# Antibody substitutions against a phage head-tail adaptor

Target, phage head-tail adaptor: MTYDNELVLIAQEFVEDEIGNQIPIETRKTVLCNVKSVGRNEFYSAATSGLRPSVVFVVHRYEYSGESEVEFEGIRYRVIRTYAVDFEEVELTCERVLAYG

Starting antibody Fv, numbered sequentially along each chain: VH: QLQLQESGPGLVKPSETLTLTCTVSGGSVDEDNQRWVWIRQPPGKGLEWIGHILAIFLTNYNPSLKSRVTVSVDTSKNQFSLKLNSVAATDTALYYCARAINVGGASALDIWGQGTLVTVSS VL: QSALTQPASVSGSPGQSITISCTGTSSDDREMESLSWYQQHPGKAPELMIYKVSERPSGVSDRFSGSKSGNTASLTISGLQAEDEADYYCSSKLSNGQVVFGGGTKLTVL

Co-folded model of the target and the binder:
């Protein structure tokens, strides 16, 4: 399996402002991934049921630290499930985040 | 051996929708990690990336065309398609379909169709 | 309004080496790390010559080489031959996955 696409792993961290409020900041780490195609039936079944299709990104296990969101080609996704295929790989099942509609 | 062939009308009237189809042979349009790409070249001018599709539904488009363009896949026919709405004379170009593979994060357009000329004229 | 700038033309004689430049205007120089080069003969589709700055696909002559320094990539053709006369385009992938092409360079072999 070749890991030739770029995926941005996104984690939220917090820093404290001068009056003690927790201010969120994002950390971003670019890794290589494989993008698994969905089958035609999988895609149309989700659309017919009003569900968004899932996308699966495969990354090296040592690069994934449990980040809850990713970005692929400018589009933000939420990680909804992870599966450790073996010692070397983890599959990230993701849904698109509807940030502004 | 993977091959791509464009098909569609050679003449389209202004304000109408251009639809082009690329037939994939020697491979499958739903293969992992492959981008199916549309590129155009106005007569005597340079190459312009229109957009691509990956994993049958993940699209990315040239921002200057995004409001008018749709790329889609038909796995039953092993084809991918371009729709460009509201065409004008400036959309007259040679249209290519292509396959991109990524290698170490870099993109390589390694297979191209022969191109099909589309003229937008009354 | 390409983000990549190429000279409009270059020329050389058979047997010479020539270099075609491609300069990015983006502040993110990582985009130049994805630089590719395409050769287009008149009436033909483009053909991939170099990807990832310096990698040659199978079947492309080792007379073609690529490099970069800072924000400028270069395609070098050694041992120039008449059949090298063509248009050459550089291309890069932006961080958001969008693709840009340079304006193209016409190579003339005298």
């Amino acid at each position: 399996m070749t890991y030739d696409n770029e995926l941005v792993l996104i984690a939220q961290e917090f820093v404290e402002d001068e009056i003690g409020n927790q201010i969120p900041i994002e950390t971003r780490k670019t890794v290589l991934c494989n993008v698994k195609s969905v089958g035609r039936n999988e895609f149309y079944s989700a659309a017919t049921s009003g569900l968004r299709p899932s996308v699966v990104f495969v990354v090296h296990r040592y690069e994934y630290s449990g980040e809850s969101e990713v970005e692929f080609e400018g589009i933000r996704y939420r990680v909804i499930r992870t599966y450790a295929v073996d010692f070397e790989e983890v599959e990230l099942t993701c849904e698109r985040v509807l940030a502004y509609g | 051996q993977l091959q791509l062939q464009e098909s569609g009308p050679g003449l389209v009237k202004p304000s109408e929708t251009l639809t082009l189809t690329c037939t994939v042979s020697g491979g499958s349009v739903d293969e992992d990690n492959q981008r199916w790409v549309w590129i155009r070249q106005p007569p005597g001018k340079g190459l312009e990336w229109i957009g691509h599709i990956l994993a049958i539904f993940l699209t990315n488009y040239n921002p200057s065309l995004k409001s008018r363009v749709t790329v889609s896949v038909d796995t039953s026919k092993n084809q991918f398609s371009l729709k460009l709405n509201s065409v004008a004379a400036t959309d007259t170009a040679l249209y290519y379909c292509a396959r991109a593979i990524n290698v170490g994060g870099a993109s390589a357009l390694d297979i191209w169709g022969q191109g099909t000329l589309v003229t937008v004229s009354s | 309004q390409s983000a990549l700038t190429q000279p409009a033309s270059v020329s050389g004689s058979p047997g010479q080496s020539i270099t075609i430049s491609c300069t990015g205007t983006s502040s993110d120089d990582r985009e130049m790390e994805s630089l590719s080069w395409y050769q287009q003969h008149p009436g033909k589709a483009p053909e991939l010559m170099i990807y990832k700055v310096s990698e040659r696909p199978s079947g492309v002559s080792d007379r073609f080489s690529g490099s970069k320094s800072g924000n400028t990539a270069s395609l070098t053709i050694s041992g120039l031959q008449a059949e090298d006369e063509a248009d050459y385009y550089c291309s890069s992938k932006l961080s958001n996955g969008q693709v840009v092409f340079g304006g193209g360079t016409k190579l003339t072999v005298l």

All structures and binding effects here are computed, and none has been tested experimentally.

## Mutant 1

What follows from heavy-chain p.Asp32Ile + p.Ala55Pro + p.Ile56Leu + light-chain p.Gly97Ser? In the starting parent, Asp32 hydrogen-bonds to target Ser37, Ala55 rests against that serine, Ile56 contacts target Val38 and Phe43, and Gly97 grazes target Glu73.

Prediction: The mutant is predicted to bind worse. The antibody shifts, bringing Pro55 and Leu56 against target Phe72, while Ser97 bonds to target Glu73. Ile32 merely touches target Ser37, and heavy-chain Asp30 and Asn33 also lose hydrogen bonds. These polar losses may outweigh the gains.

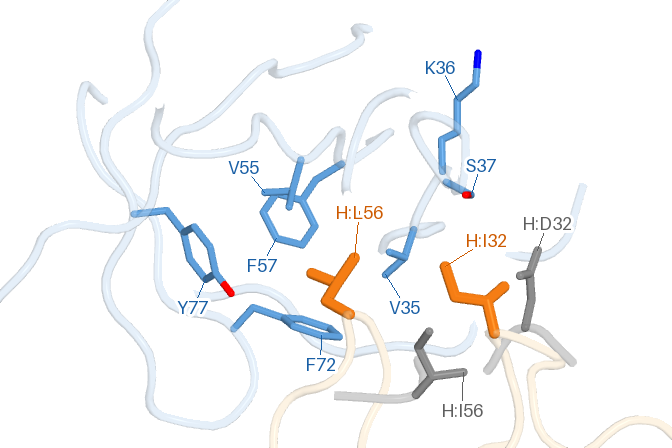
Heavy-chain p.Ile56Leu + p.Asp32Ile, with the parent overlaid on the new pose: old side chains gray, new ones orange, and target residues, including Val35, Ser37 and Phe72, blue. Throughout, dashed lines are the polar contacts of just the one model drawn; the text follows the consensus of the predictions, so the two can differ.

## Mutant 2

How does heavy-chain p.Arg35Asn + p.Asn102Lys + p.Val103Tyr + p.Gly104Tyr fare? Arg35 forms a salt bridge with target Glu73 and, like Asn102, hydrogen-bonds to target Asn5. Val103 skims target Asp4, which bonds to the Gly104 backbone.

Prediction: Predicted affinity falls sharply, and no reliable binding geometry emerges. Losing the salt bridge or crowding the loop with tyrosines could each be responsible.

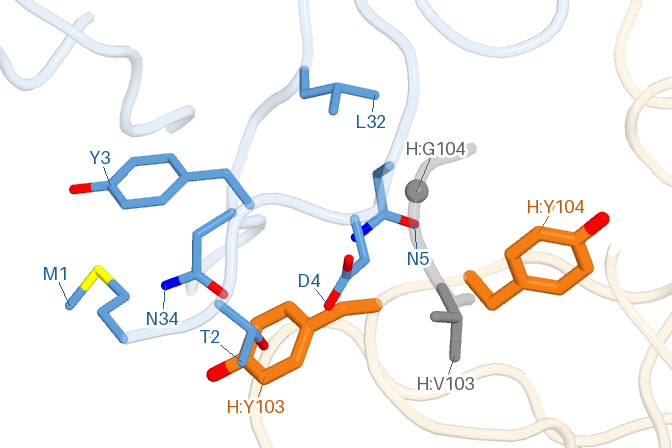
Heavy-chain p.Val103Tyr + p.Gly104Tyr, overlaid on the parent's pose near target Asp4, Asn5 and Leu32.

## Mutant 3

What about heavy-chain p.Glu31Phe + p.Arg35Lys + p.Phe57Ile + p.Ala106Ser? Glu31 brushes target Ser37, Arg35 links target Asn5 and Glu73, and Phe57 lies against target Val38, Phe43, Pro53 and Val55. Ala106 has no lasting contact.

Prediction: This mutant is less likely to bind, by the model, and its placement is uncertain. Lysine keeps the charge but may not reach both of arginine's partners, though the other substitutions could also matter.

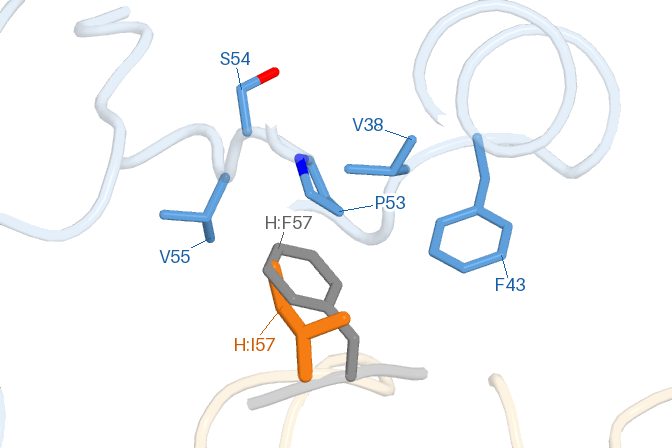
Heavy-chain p.Phe57Ile beside target Val38, Phe43, Pro53 and Val55.

## Mutant 4

What does heavy-chain p.Asn33Tyr + p.Gly105Arg do? Asn33, in CDR-H1, hydrogen-bonds to target Asn5, Asn34 and the Val35 backbone. Gly105, in CDR-H3, bonds backbone to backbone with target Asp4.

Prediction: Predicted affinity decreases greatly, leaving no dependable pose. Both small residues fit closely against the target's backbone, where bulky replacements probably disrupt hydrogen bonding.

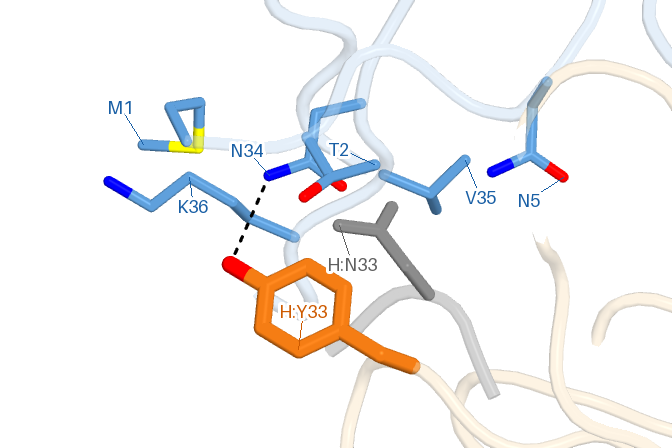
Heavy-chain p.Asn33Tyr near target Asn5, Asn34 and Val35.

## Mutant 5

How does heavy-chain p.Asn102Ser + light-chain p.Leu94Ala compare with the parent? Asn102 touches target Asp4 and hydrogen-bonds to target Asn5, while Leu94 makes no persistent target contact.

Prediction: The mutant is predicted to bind better and becomes the parent. Ser102 keeps the hydrogen bond and nestles against both target residues. A shorter polar side chain may fit more easily, although Ala94 could contribute indirectly.

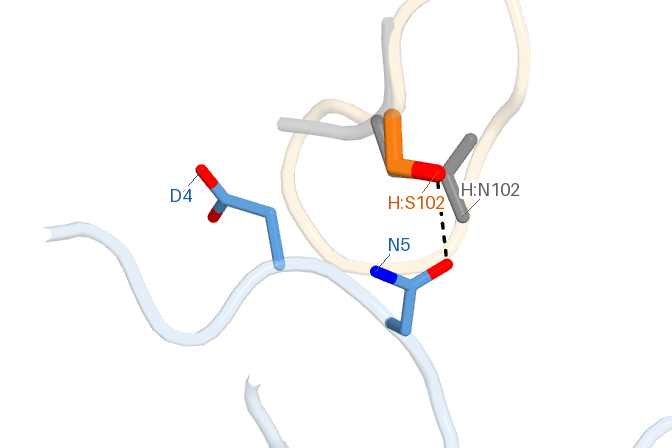
Heavy-chain p.Asn102Ser beside target Asp4 and Asn5.

## Mutant 6

What happens with heavy-chain p.Asn33Leu + p.Gly105Lys? Asn33 still hydrogen-bonds to target Asn5, Asn34 and Val35, and Gly105 to the backbone of target Asp4.

Prediction: The pair is predicted to diminish binding severely, and the antibody cannot be placed reliably. Leucine is close to asparagine in size but lacks its amide, suggesting that polarity matters here. Lys105 may share the blame.

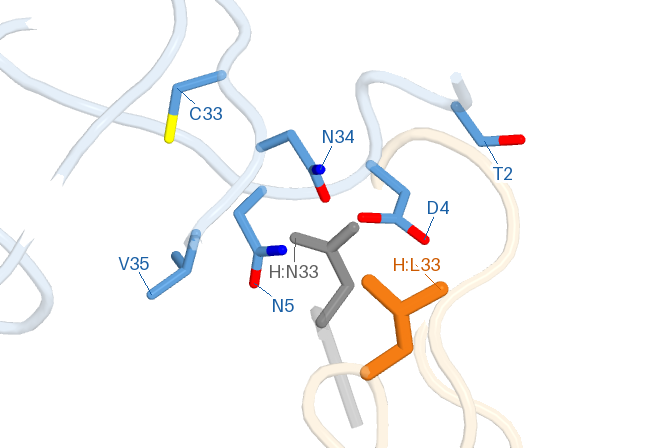
Heavy-chain p.Asn33Leu near target Asn5, Asn34 and Val35.

## Mutant 7

What is the effect of heavy-chain p.Asn60His + p.Gly104Arg? Asn60 hydrogen-bonds to target Glu73, and in this parent Gly104 only grazes target Asp4 and Leu32.

Prediction: Predicted affinity is about unchanged, so the parent stays. His60 retains the bond to target Glu73, and Arg104 makes a backbone bond with target Asp4. Arginine forms no salt bridge there, which may explain why its charge brings no evident gain.

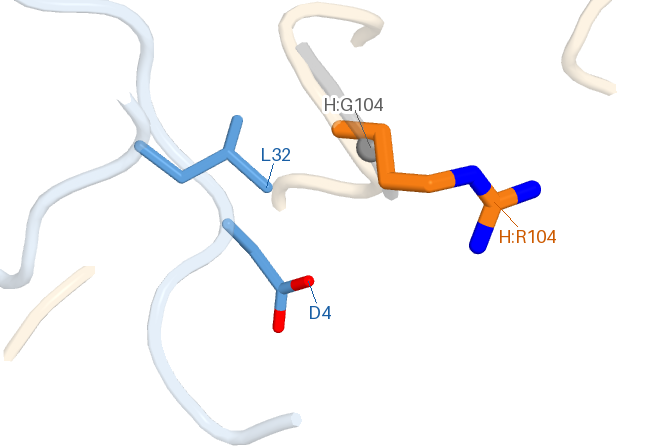
Heavy-chain p.Gly104Arg beside target Asp4 and Leu32.

## Mutant 8

Where does heavy-chain p.Asp32Ser + p.Gly105Ala lead? Asp32 lies against target Lys36 and bonds to the backbone of target Ser37. Gly105 pairs with the backbone of target Asp4.

Prediction: Predicted affinity falls. Ser32 scarcely reaches target Asn34 and Val35, while Ala105 touches target Glu6 but loses the backbone bond. New bonds elsewhere apparently fail to make up for these losses.

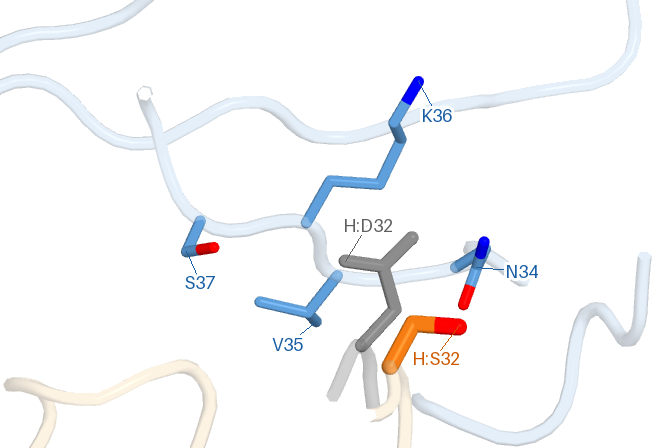
Heavy-chain p.Asp32Ser alongside target Asn34, Val35, Lys36 and Ser37.

## Mutant 9

What comes of heavy-chain p.Ala108Phe? This CDR-H3 alanine has no regular contact with the target.

Prediction: Predicted affinity rises, making this the new parent. Phe108 has no lasting target contact either, but light-chain Lys93 gains a salt bridge to target Glu73, while heavy-chain Ser102 loses its bond to target Asn5. The ring may help by supporting the antibody's loops. The bridge alone is a doubtful explanation, since it also appears in mutants 7 and 8.

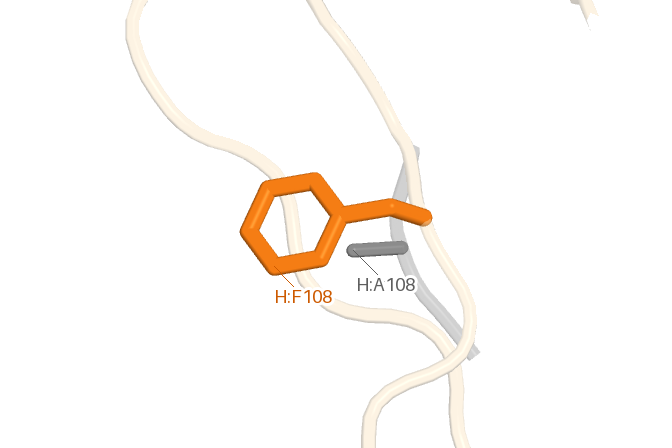
Heavy-chain p.Ala108Phe, with no target residue near enough to show.

## Mutant 10

How does heavy-chain p.Ile56Leu + p.Leu58Trp + p.Gly104Trp + light-chain p.Gly97Arg fare? Ile56 now brushes target Ser37, and Leu58 rests on target Phe72 and Tyr77. The Gly104 backbone bonds to target Asp4, and Gly97 skims target Glu73.

Prediction: The mutant is predicted to bind far worse, with no trustworthy pose. Three substitutions add considerable bulk, so crowding is plausible, but none can be singled out.

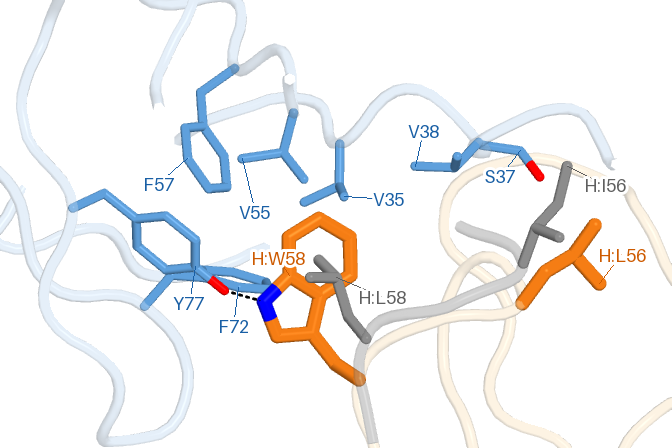
Heavy-chain p.Leu58Trp + p.Ile56Leu near target Val55, Phe72 and Tyr77.

## Mutant 11

What results from heavy-chain p.Gly105Leu + light-chain p.Lys93Tyr? Gly105 bonds to the backbone of target Asp4, and Lys93 pairs with the charge of target Glu73.

Prediction: Predicted affinity decreases. Leu105 contacts target Asp4, Asn5, Glu6 and Leu32 but loses the backbone bond. Tyr93 replaces the salt bridge with a hydrogen bond. Leucine on this largely polar patch may be a poor trade, even though light-chain Arg30 gains a bridge to target Glu6.

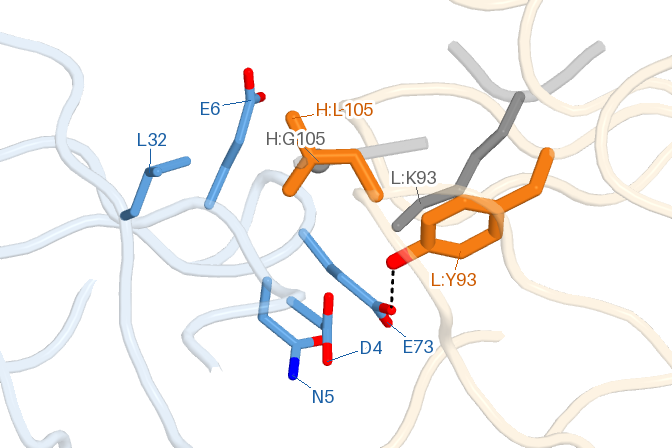
Heavy-chain p.Gly105Leu + light-chain p.Lys93Tyr with target Asp4, Glu6, Leu32 and Glu73.

## Mutant 12

What does heavy-chain p.Asp30Thr do? Asp30 hydrogen-bonds through its backbone to target Ser37.

Prediction: Predicted affinity holds roughly steady, and the parent is retained. Thr30 loses that contact, while heavy-chain Asn33 gains a bond to the backbone of target Thr2. The original bond seems dispensable or compensated.

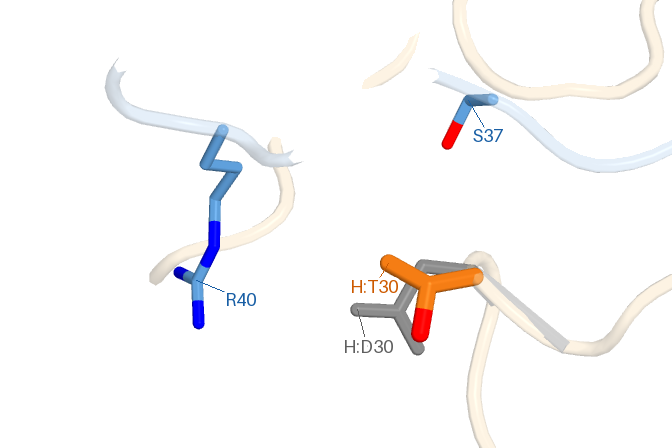
Heavy-chain p.Asp30Thr near target Ser37 and Arg40.

## Mutant 13

What follows from heavy-chain p.Asn33Tyr + p.Gly105Val? Asn33 engages target Asn5, Asn34 and Val35, and Gly105 holds the backbone of target Asp4.

Prediction: The mutant is much less likely to bind, by the model, and its orientation is unresolved. Mutants 8 and 11 replace Gly105 with milder losses, which implicates the Asn33 substitution without isolating it.

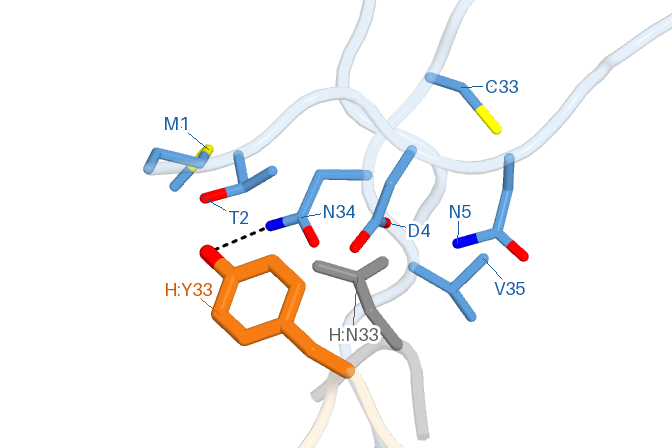
Heavy-chain p.Asn33Tyr among target Asp4, Asn5, Asn34 and Val35.

## Mutant 14

What happens with heavy-chain p.Ile56Gly + p.Phe57Val + p.Gly104Arg + light-chain p.Arg30Lys? Ile56 grazes target Ser37, Phe57 contacts target Phe43, Pro53 and Val55, and the Gly104 backbone bonds to target Asp4. Arg30 has no stable target partner.

Prediction: The combination is predicted to boost binding and becomes the parent. Val57 sits against target Val38 and Val55, Gly56 makes no lasting contact, and Arg104 and Lys30 lightly touch target Glu6. Heavy-chain Ala55 settles onto target Val35 and Ser37, although some hydrogen bonds elsewhere disappear. A slimmer CDR-H2 may seat more closely, but the individual contributions are unknown.

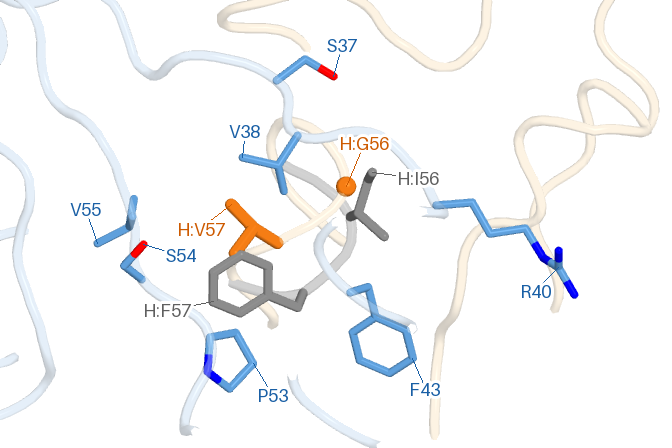
Heavy-chain p.Phe57Val + p.Ile56Gly near target Ser37, Val38, Phe43 and Val55.

## Mutant 15

What is the effect of light-chain p.Glu55Asn? This CDR-L2 glutamate makes no sustained target contact.

Prediction: The mutant is predicted to bind about as well as the parent, which is kept. Asn55 also stays clear of the target, probably explaining the neutral result, although heavy-chain Arg104 now rests on target Leu32.

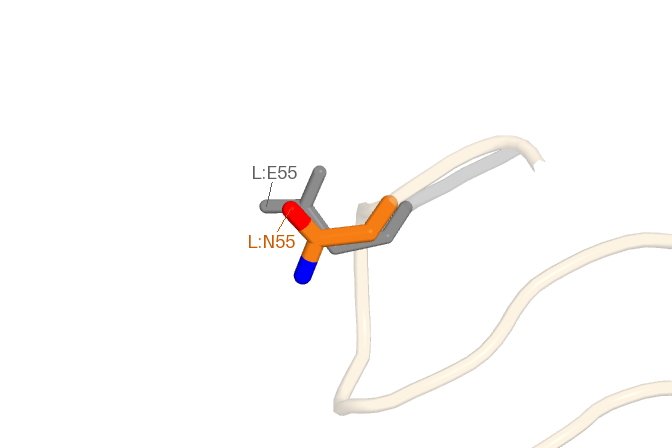
Light-chain p.Glu55Asn, with no target residue close enough to draw.

## What the predictions favor

Mutant 14, which inherits the substitutions of mutants 5 and 9, is the best design overall. It is predicted to bind far better than the start, with moderate confidence in the modeled interface.

Final sequence: VH: QLQLQESGPGLVKPSETLTLTCTVSGGSVDEDNQRWVWIRQPPGKGLEWIGHILAGVLTNYNPSLKSRVTVSVDTSKNQFSLKLNSVAATDTALYYCARAISVRGASFLDIWGQGTLVTVSS VL: QSALTQPASVSGSPGQSITISCTGTSSDDKEMESLSWYQQHPGKAPELMIYKVSERPSGVSDRFSGSKSGNTASLTISGLQAEDEADYYCSSKASNGQVVFGGGTKLTVL

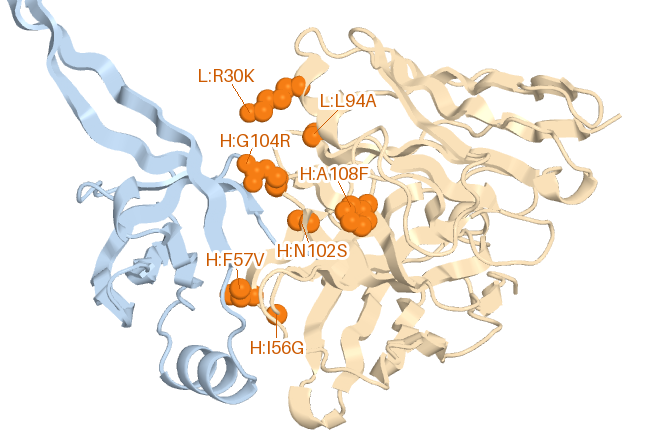
The final complex, with the target pale blue, the antibody pale orange and side chains that differ from the start as orange spheres.

The predictions favor compact polar side chains along target Asn34 to Ser37, supplied by heavy-chain Asp32 and Asn33. Positive charges from heavy-chain Arg35 and light-chain Lys93 meet target Glu73. Small residues, heavy-chain Ser102 and Gly105, suit target Asp4. The hydrophobic patch of target Val35, Val38, Val55 and Phe72 takes modest aliphatic side chains: heavy-chain Leu54, Ala55, Val57 and Leu58. Away from the contact surface, heavy-chain Phe108 is the only substitution predicted to help on its own.

The predictions discourage replacing heavy-chain Asp32, Asn33, Arg35 or Gly105, and placing large aromatics at heavy-chain positions 58, 103 or 104, although arginine is tolerated at 104. These cautions all come from combined substitutions, so the cost of each alone remains uncertain.